Designing an antibody against a bacterial GIY-YIG domain-containing protein

A surface made of strands, helices and loops poses a mixed chemical problem. Exposed backbone needs hydrogen-bond partners, nonpolar side chains need cover, and acidic and basic groups lie close enough together that a charge attracted by one may be repelled by another. Our example is a bacterial GIY-YIG domain-containing protein, and the binder is an antibody Fv. All structures and changes in binding described here come from computation, with none measured.

The target sequence: MRVGITVYVLRSKLTGKRYVGITNDLPRRLREHQSKASKAGQLLGEFEVLRQEHFASHEAARSREKFLKSGQGRKWLDEQYGTGPARGG

The starting antibody: VH: QVQLVQSGAEVRKPGASTKVSCKASGYTLTKYDMHWVRQAPGQGLEWMGIILAFDDKPTYAQKLQGRVTMTRDTSTSTVYMELSSLRSEDTAVYYCARARGVVQGSTDSLAYWGQGTLVTVSS VL: QSVLTQPSSVSGTPGQRVTISCSGSSSNIAYVPVNWYQQLPGTAPKLLIYGSSYRPSGVPDRFSGSKSGTSASLAISGLQSEDEADYYCAAEVIGDTGLVFGGGTKLTVL

The predicted pose of the binder on its target:
Amino acid sequence: MRVGITVYVLRSKLTGKRYVGITNDLPRRLREHQSKASKAGQLLGEFEVLRQEHFASHEAARSREKFLKSGQGRKWLDEQYGTGPARGG
Amino acid sequence: QVQLVQSGAEVRKPGASTKVSCKASGYTLTKYDMHWVRQAPGQGLEWMGIILAFDDKPTYAQKLQGRVTMTRDTSTSTVYMELSSLRSEDTAVYYCARARGVVQGSTDSLAYWGQGTLVTVSS
Amino acid sequence: QSVLTQPSSVSGTPGQRVTISCSGSSSNIAYVPVNWYQQLPGTAPKLLIYGSSYRPSGVPDRFSGSKSGTSASLAISGLQSEDEADYYCAAEVIGDTGLVFGGGTKLTVL
Repeated sequence: MRVGITVYVLRSKLTGKRYVGITNDLPRRLREHQSKASKAGQLLGEFEVLRQEHFASHEAARSREKFLKSGQGRKWLDEQYGTGPARGG
Repeated sequence: QVQLVQSGAEVRKPGASTKVSCKASGYTLTKYDMHWVRQAPGQGLEWMGIILAFDDKPTYAQKLQGRVTMTRDTSTSTVYMELSSLRSEDTAVYYCARARGVVQGSTDSLAYWGQGTLVTVSS
Repeated sequence: QSVLTQPSSVSGTPGQRVTISCSGSSSNIAYVPVNWYQQLPGTAPKLLIYGSSYRPSGVPDRFSGSKSGTSASLAISGLQSEDEADYYCAAEVIGDTGLVFGGGTKLTVL
């Protein structure tokens, strides 16, 4: 059963750029991005979910979203996941 | 040289509790997420829960809510998993596992595993 | 409840190529990377493939992974007797917390 608010991070497979979003229904929101029904989906093209974090309160989720969109949050994401598509060889 | 060393095998009766420890070395415990995964004899892997790096609040698999507690002690670099109200179907090897934490593109890919702790629940 | 479906067993002979499939749904595999784990008898799982197609240091290049739509695949070329093991795919559950593992595939080298 799905609960609460999700803060999520997408990465474009073509450009490596990230998008931070917030939603109460991540599967629906991802379908909107994939179908280009959102501005973010239009800009991202093909993407993957890099991270999702789930919160019981809207206030906690908004605080985390704000951090991940900040310069410090972007640096943290770089340290965890890198800045672009990964290659094995 | 990341190592995860777990406490030894246990035999418990139904209704009891077990607490498995996982001592981490070779990295800073608070920099990486830690997962627990179990495997019943002859069965596949089952995810139990996670404690996130940026805070020590855990999230558990829904089927285990109310029976499992995961904690972290940074002063001893040890993570614990406690499972209460044990049943025979809780007989399994319990693993702690740490995410890879790579520079590129990895989501919760479990690169480092403890050796496993067999917990046997028998009447 | 998300499910990753793998065949229960596959077999091959030394030197050949085998593949192991992992089928999911549009709400998991389509949007998340798939990881693969190898488990030798009596041992902990070992990360074999991450990010759907990348190999950790120390994993031979005869192991490869791919993902398309709601399906992922692990391929093992140049099959060797030491490859006999159980193999699991795994992915995050979209819109929920945690990982889901496939049921596992027993690879037998004949």

Numbering runs sequentially along each chain, without an antibody scheme. Antibody residues are labelled heavy-chain or light-chain, and all others belong to the target.

In the starting model, light-chain Tyr31 rests against Leu30, Gln34 and Phe47, while light-chain CDR3 hydrogen-bonds to Gln52 and His54. Heavy-chain Phe54 lies against Glu53 and Arg64. Salt bridges join heavy-chain Asp33 to Arg51 and light-chain Lys67 to Glu48. Each mutant is compared with the working design, the best so far, which is initially this antibody.

With heavy-chain p.Gly105Arg and light-chain p.Pro33Ile + p.Ser52Asp + p.Asp96Asn, computed binding goes down. The new arginine lies near Arg11 and the new aspartate near Glu48, so repulsion between like charges is a plausible cause. The other two mutations preserve their contacts with Glu48 and His54.

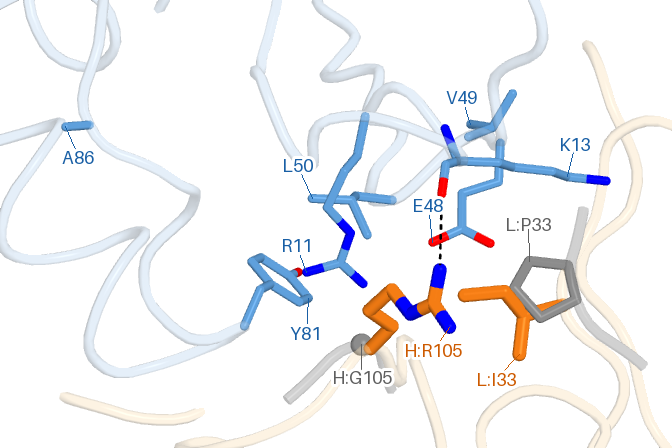
Heavy-chain p.Gly105Arg and light-chain p.Pro33Ile near Arg11 and Glu48, with old side chains gray, new ones orange and target residues blue. In every panel, a dashed line is a polar contact in that particular model; the text counts only contacts that most of the models share.

Heavy-chain p.Asp33Ala with light-chain p.Tyr31Arg leaves computed binding about level, so the working design stays. The pose shifts and the Arg51 salt bridge disappears. The arginine gives up tyrosine's contact with Leu30 but still lies against Gln34 and Phe47 and pairs with the Val49 backbone, suggesting that its long chain can partly replace a ring.

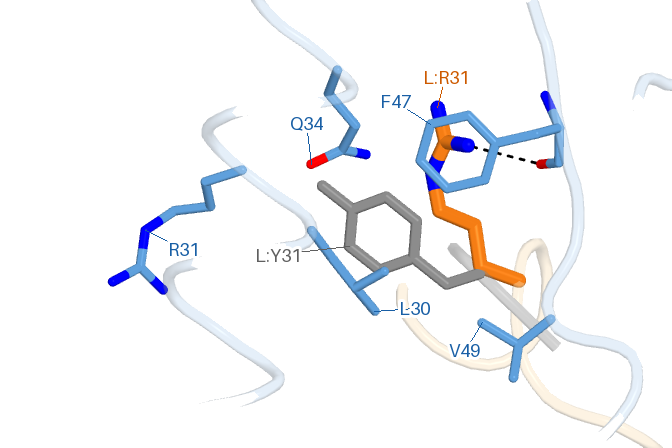
Light-chain p.Tyr31Arg among Leu30, Gln34, Phe47 and Val49.

For heavy-chain p.Asp33Arg + p.Gly101Ala and light-chain p.Pro33Arg, the predicted effect is roughly neutral, and nothing is kept. In a shifted pose, heavy-chain Arg33 trades the Arg51 salt bridge for a hydrogen bond to the Gln80 backbone. New salt bridges, from light-chain Arg33 to Glu48 and light-chain Asp96 to Arg2, may compensate.

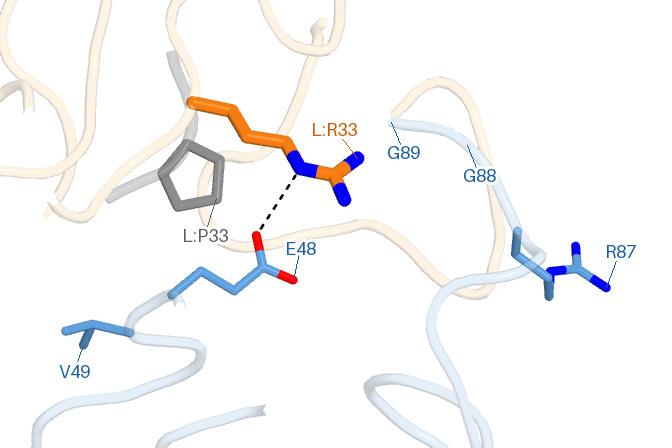
Light-chain p.Pro33Arg beside Glu48 and Val49.

Heavy-chain p.Val103Ile with light-chain p.Thr97Lys is less likely to bind, by the model. The isoleucine, like the valine, only grazes the target. The lysine settles against His54, but neighbouring light-chain Asp96 loses its backbone hydrogen bond to that residue, perhaps a poor exchange.

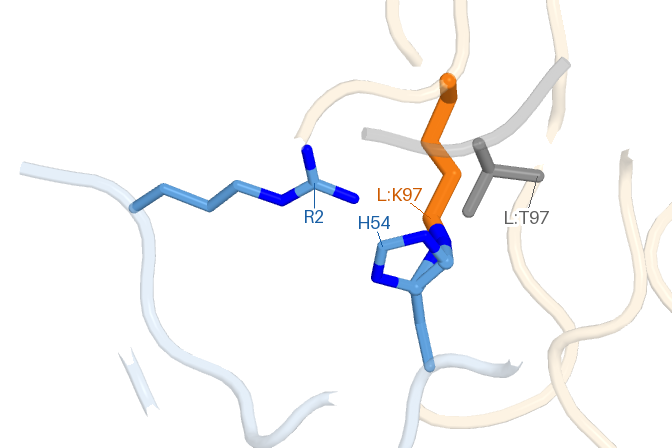
Light-chain p.Thr97Lys near Arg2 and His54.

Heavy-chain p.Gln104Ser + p.Ser106Phe and light-chain p.Arg55Tyr produce a predicted loss. The phenylalanine meets Arg51 and the tyrosine meets Pro85 and Arg87, but the pose moves and heavy-chain position 104 loses its backbone bond to Tyr81. Added aromatic contact apparently does not make up for the rearrangement.

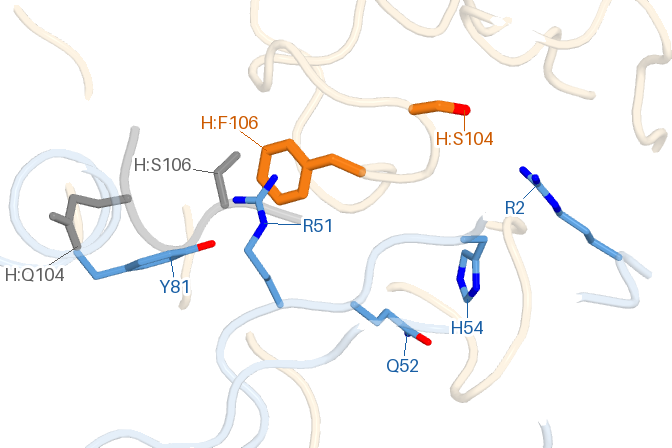
Heavy-chain p.Gln104Ser + p.Ser106Phe near Arg51, His54 and Tyr81, with the old binder overlaid on the new pose.

The predicted effect of heavy-chain p.Asp33Glu + p.Phe54Asn and light-chain p.Val32Pro + p.Gly95Glu is negative. Neither heavy-chain replacement holds a steady contact, so the Arg51 salt bridge and the ring's packing against Glu53 and Arg64 both go. Light-chain Glu95 meets Pro27 in a shifted pose, and its loop loses its original hydrogen bonds to Gln52 and His54. Any of these losses could contribute.

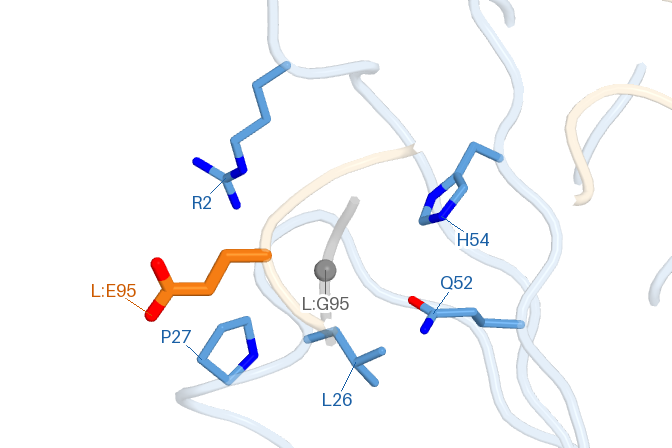
Light-chain p.Gly95Glu near Pro27, Gln52 and His54.

Computed binding falls sharply with heavy-chain p.Gly105Ile and light-chain p.Tyr31Glu + p.Val93Arg + p.Asp96Thr. No reliable pose emerges, so new contacts cannot explain the result. A short, acidic glutamate seems ill suited to the tyrosine's place against Leu30 and Phe47, but its effect is not isolated.

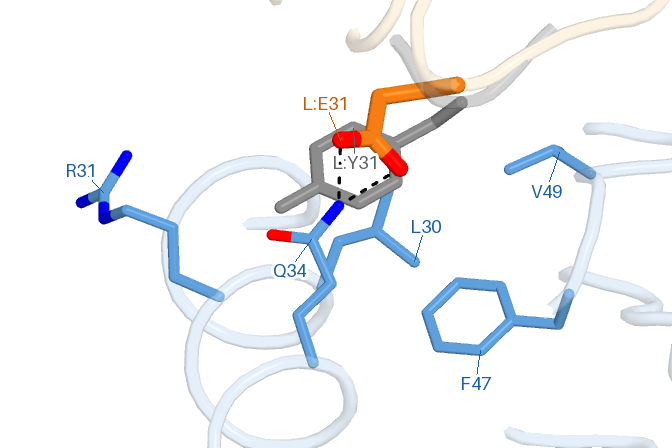
Light-chain p.Tyr31Glu, with Leu30, Gln34 and Phe47 drawn.

Combining heavy-chain p.Gly101Tyr with light-chain p.Gly95Arg lowers computed binding. Both side chains find partners, Gln80 and Pro27 respectively, yet the backbone bonds from light-chain positions 95 and 96 to Gln52 and His54 vanish. Glutamate at light-chain position 95 accompanies the same losses, which points to size or backbone shape more than charge.

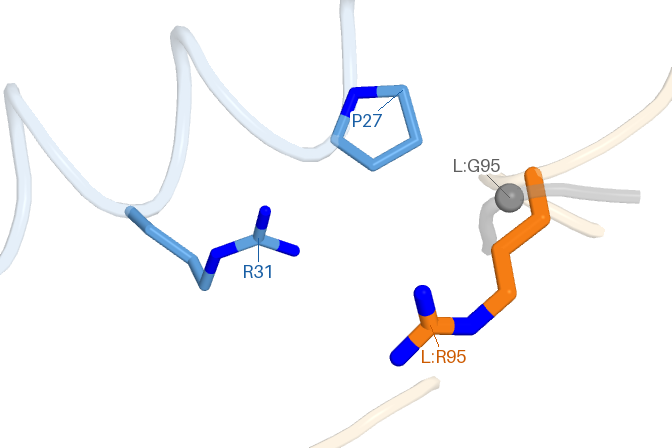
Light-chain p.Gly95Arg near Pro27 and Arg31, with the old binder overlaid on the new pose.

Heavy-chain p.Asp33Thr with light-chain p.Ile94Val is about as likely to bind, by the model, and is not adopted. The pose shifts and the Arg51 salt bridge is again lost without an evident penalty. Valine, one carbon shorter than isoleucine, still covers Leu26 and Pro27 but lets go of Leu30 and Val49.

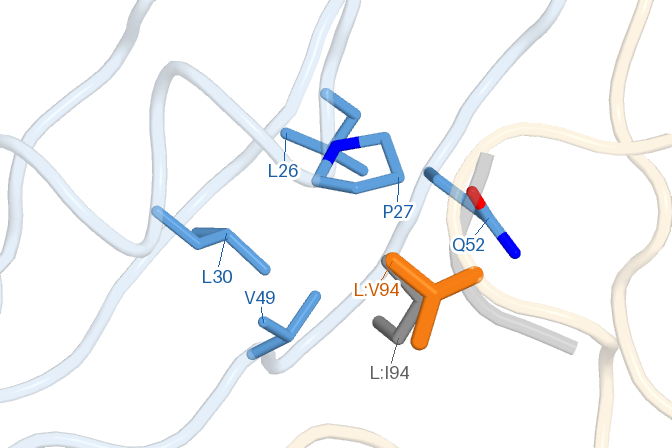
Light-chain p.Ile94Val near Leu26, Pro27, Leu30 and Val49.

With heavy-chain p.Gly105Ala + p.Thr107Ser, computed binding goes up, and this mutant becomes the working design. Alanine brushes Leu50 and Tyr81 just as glycine does, while serine packs against Tyr81, which threonine scarcely reaches. Removing a branch may let the loop sit closer, and alanine may limit its flexibility.

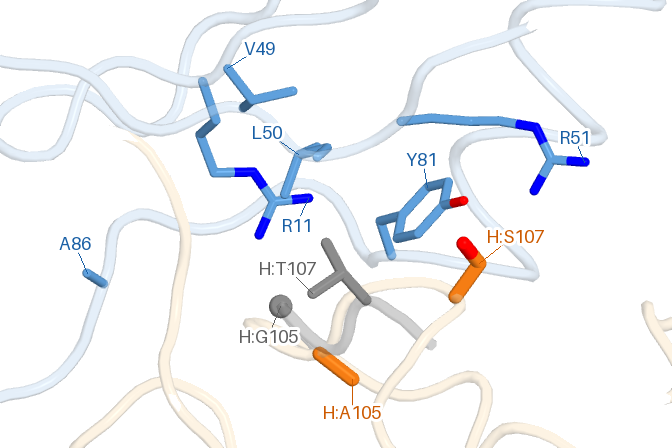
Heavy-chain p.Gly105Ala + p.Thr107Ser beside Leu50 and Tyr81.

Heavy-chain p.Val102Ser + p.Val103Arg and light-chain p.Thr97Asn bring a predicted gain and are carried forward. The new serine retains a backbone bond to Gln80, and the arginine skims Tyr81 to Pro85 in place of valine's packing on Gly82. The asparagine keeps a backbone bond to His54 and adds packing there. Unchanged heavy-chain Ser107 gains hydrogen bonds to the Leu50 backbone and Tyr81, so the benefit may partly reflect how the loop sits.

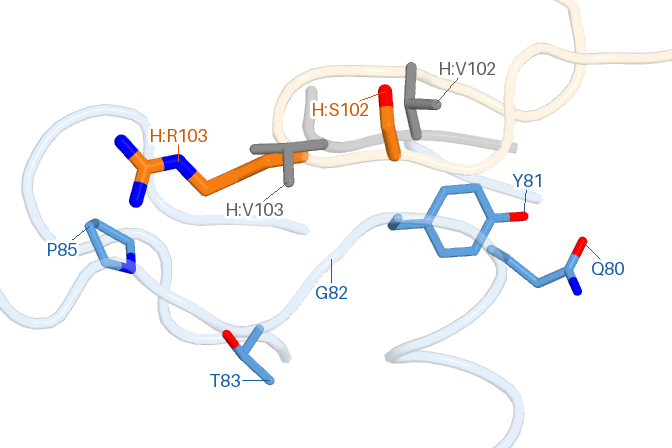
Heavy-chain p.Val102Ser + p.Val103Arg along Gln80, Tyr81, Gly82 and Pro85.

For heavy-chain p.Asp33Trp with light-chain p.Asn97Asp, the predicted effect is strongly negative. The aspartate leaves His54 for a salt bridge with Arg2, and the tryptophan finds no steady partner in place of Arg51. As the pose shifts, heavy-chain Lys31 loses Trp76, Glu79 and Gln80. Since earlier mutants tolerate losing the Arg51 bridge, this wider disruption is the likelier cause.

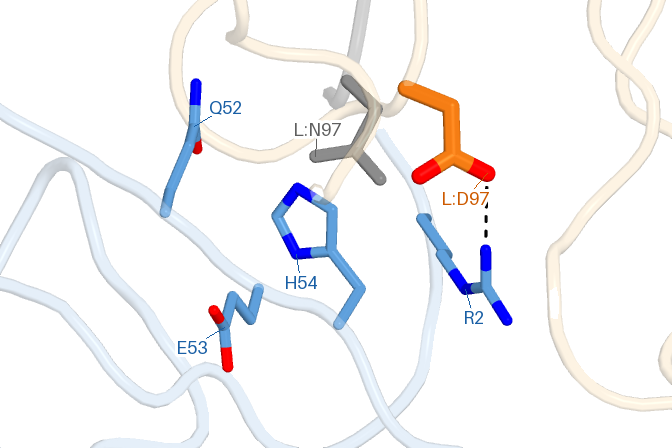
Light-chain p.Asn97Asp near Arg2 and His54.

Heavy-chain p.Tyr32Ser + p.Thr59Asp and light-chain p.Pro33Arg give a predicted loss. The aspartate pairs with Arg2, but serine cannot reproduce the tyrosine's contacts with Glu79 and Gln80. This time the arginine lies against Glu48 and Leu50, close to the like-charged Arg11. Heavy-chain backbone bonds to Trp76, Gln80 and Leu50 also disappear, probably outweighing the new salt bridge.

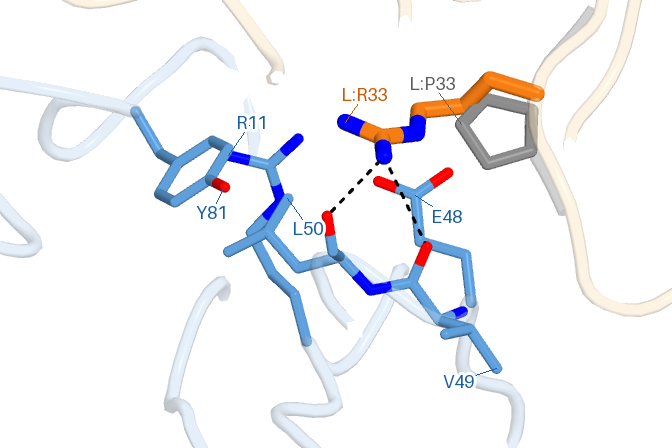
Light-chain p.Pro33Arg among Arg11, Glu48, Val49 and Leu50.

Heavy-chain p.Ala53Arg + p.Ser102Gly + p.Gln104Asp + p.Ser106Phe is far less likely to bind, by the model. The glycine keeps the Gln80 backbone bond and the aspartate gains a salt bridge with Arg87, but the arginine sits against Trp76 near the like-charged Arg64. Phenylalanine packs against Leu50 while neighbouring heavy-chain Ser107 loses its backbone pairing there and its bond to Tyr81. Repulsion and crowding are both plausible.

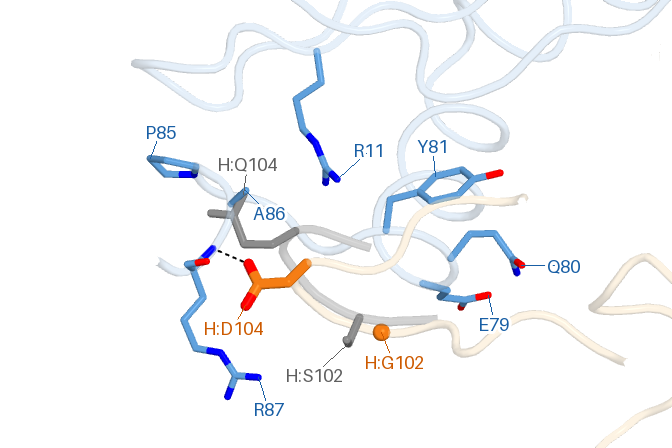
Heavy-chain p.Ser102Gly + p.Gln104Asp near Gln80, Tyr81 and Arg87.

The predicted effect of heavy-chain p.Leu52Asn + p.Gln104Gly and light-chain p.Val93Asp + p.Ile94Val is positive, making this the working design. The heavy-chain positions make little contact before or after. The aspartate keeps the backbone bond to Gln52, and the valine covers Leu26, Pro27 and Leu30. Light-chain Val32 now meets Val49 and light-chain Tyr54 meets Ala86, but some hydrogen bonds to Gln52, His54 and Tyr81 are lost, so the contacts do not fully explain the gain.

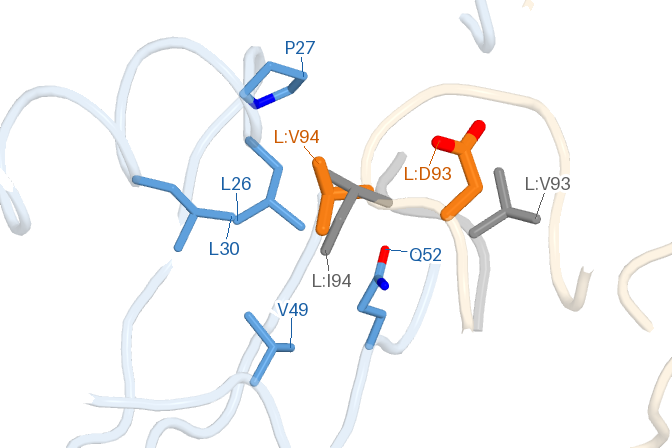
Light-chain p.Val93Asp + p.Ile94Val near Leu26, Pro27, Leu30 and Gln52.

Heavy-chain p.Lys57Asn + p.Ser107Ala raises computed binding, and both mutations are kept. Alanine gives up serine's side-chain hydrogen bond but preserves the backbone pairing with Leu50 and the packing against Arg51, so the hydroxyl appears dispensable. The asparagine only grazes His54. Removing a positive charge might help near this arginine-rich surface, though the lysine has no steady contact to show it.

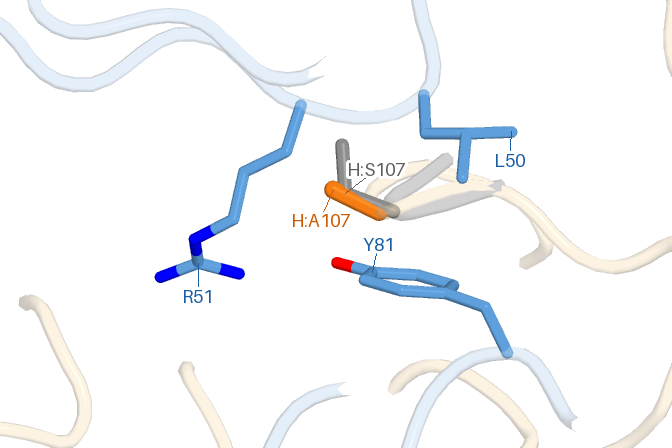
Heavy-chain p.Ser107Ala beside Leu50, Arg51 and Tyr81.

Heavy-chain p.Tyr32Thr + p.Phe54Tyr and light-chain p.Val32Arg + p.Asp93Asn cause a large predicted loss. The threonine hardly reaches Gln80, and the new tyrosine keeps Arg64 but loses Glu53 and Phe55. In the shifted pose, heavy-chain Lys31 and Ser102 lose their bonds to Glu79 and Gln80. The light chain gains contacts with Gln52 and His54, which apparently cannot compensate.

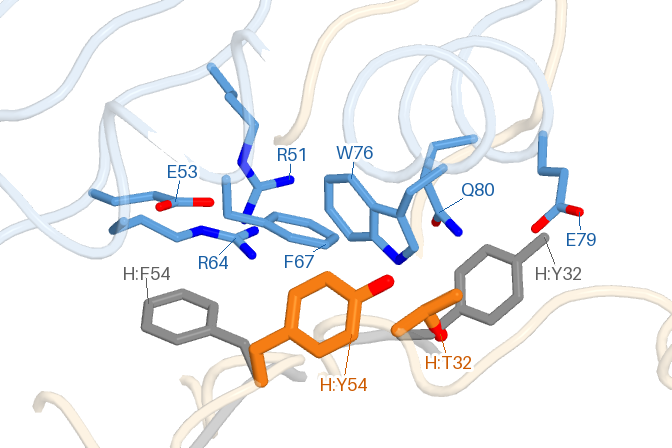
Heavy-chain p.Tyr32Thr + p.Phe54Tyr near Glu53, Arg64, Glu79 and Gln80.

The best design overall is therefore the working design, with heavy-chain p.Leu52Asn + p.Lys57Asn + p.Val102Ser + p.Val103Arg + p.Gln104Gly + p.Gly105Ala + p.Thr107Ala and light-chain p.Val93Asp + p.Ile94Val + p.Thr97Asn. Its interface is confidently modelled, and its predicted binding is far better than at the start.

The final sequence: VH: QVQLVQSGAEVRKPGASTKVSCKASGYTLTKYDMHWVRQAPGQGLEWMGIINAFDDNPTYAQKLQGRVTMTRDTSTSTVYMELSSLRSEDTAVYYCARARGSRGASADSLAYWGQGTLVTVSS VL: QSVLTQPSSVSGTPGQRVTISCSGSSSNIAYVPVNWYQQLPGTAPKLLIYGSSYRPSGVPDRFSGSKSGTSASLAISGLQSEDEADYYCAAEDVGDNGLVFGGGTKLTVL

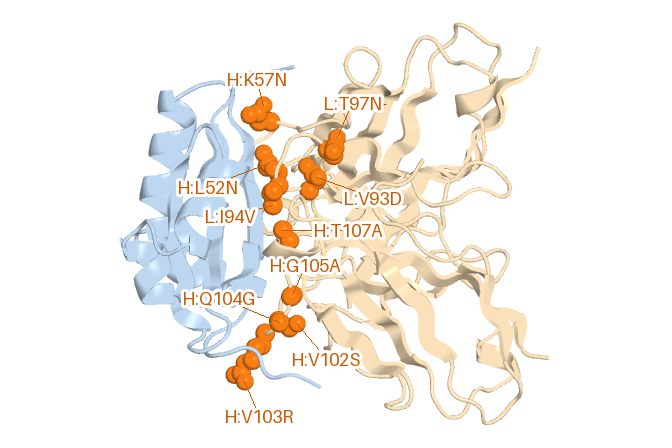
The final complex, with the target pale blue, the antibody pale orange and side chains that differ from the start as orange spheres.

The predictions favor a binder that holds both the target's strand from Phe47 to Phe55 and its helix from Trp76 to Tyr81, although grouped mutations make each side-chain preference an inference. At the helix, they favor heavy-chain Lys31 against Glu79, an aromatic heavy-chain residue 32 against Gln80, and backbone bonding from heavy-chain position 102. Along the strand, they favor small residues at heavy-chain positions 104 to 107, with backbone pairing to Leu50, and heavy-chain Phe54 against Glu53, Phe55 and Arg64. Heavy-chain Asp33 pairs with Arg51 but appears replaceable.

On the light chain, the favored pattern is a ring or long side chain at position 31, a branched nonpolar residue at 94 over Leu26, Pro27 and Leu30, glycine at 95, and hydrogen bonds from 92 and 93 to Gln52. Light-chain Lys67 pairs with Glu48, and light-chain Tyr54 covers Ala86 and Arg87. The predictions argue against positive charge near Arg11 or Arg64, negative charge beside Glu48, and bulky side chains or new salt bridges that come at the expense of backbone hydrogen bonds.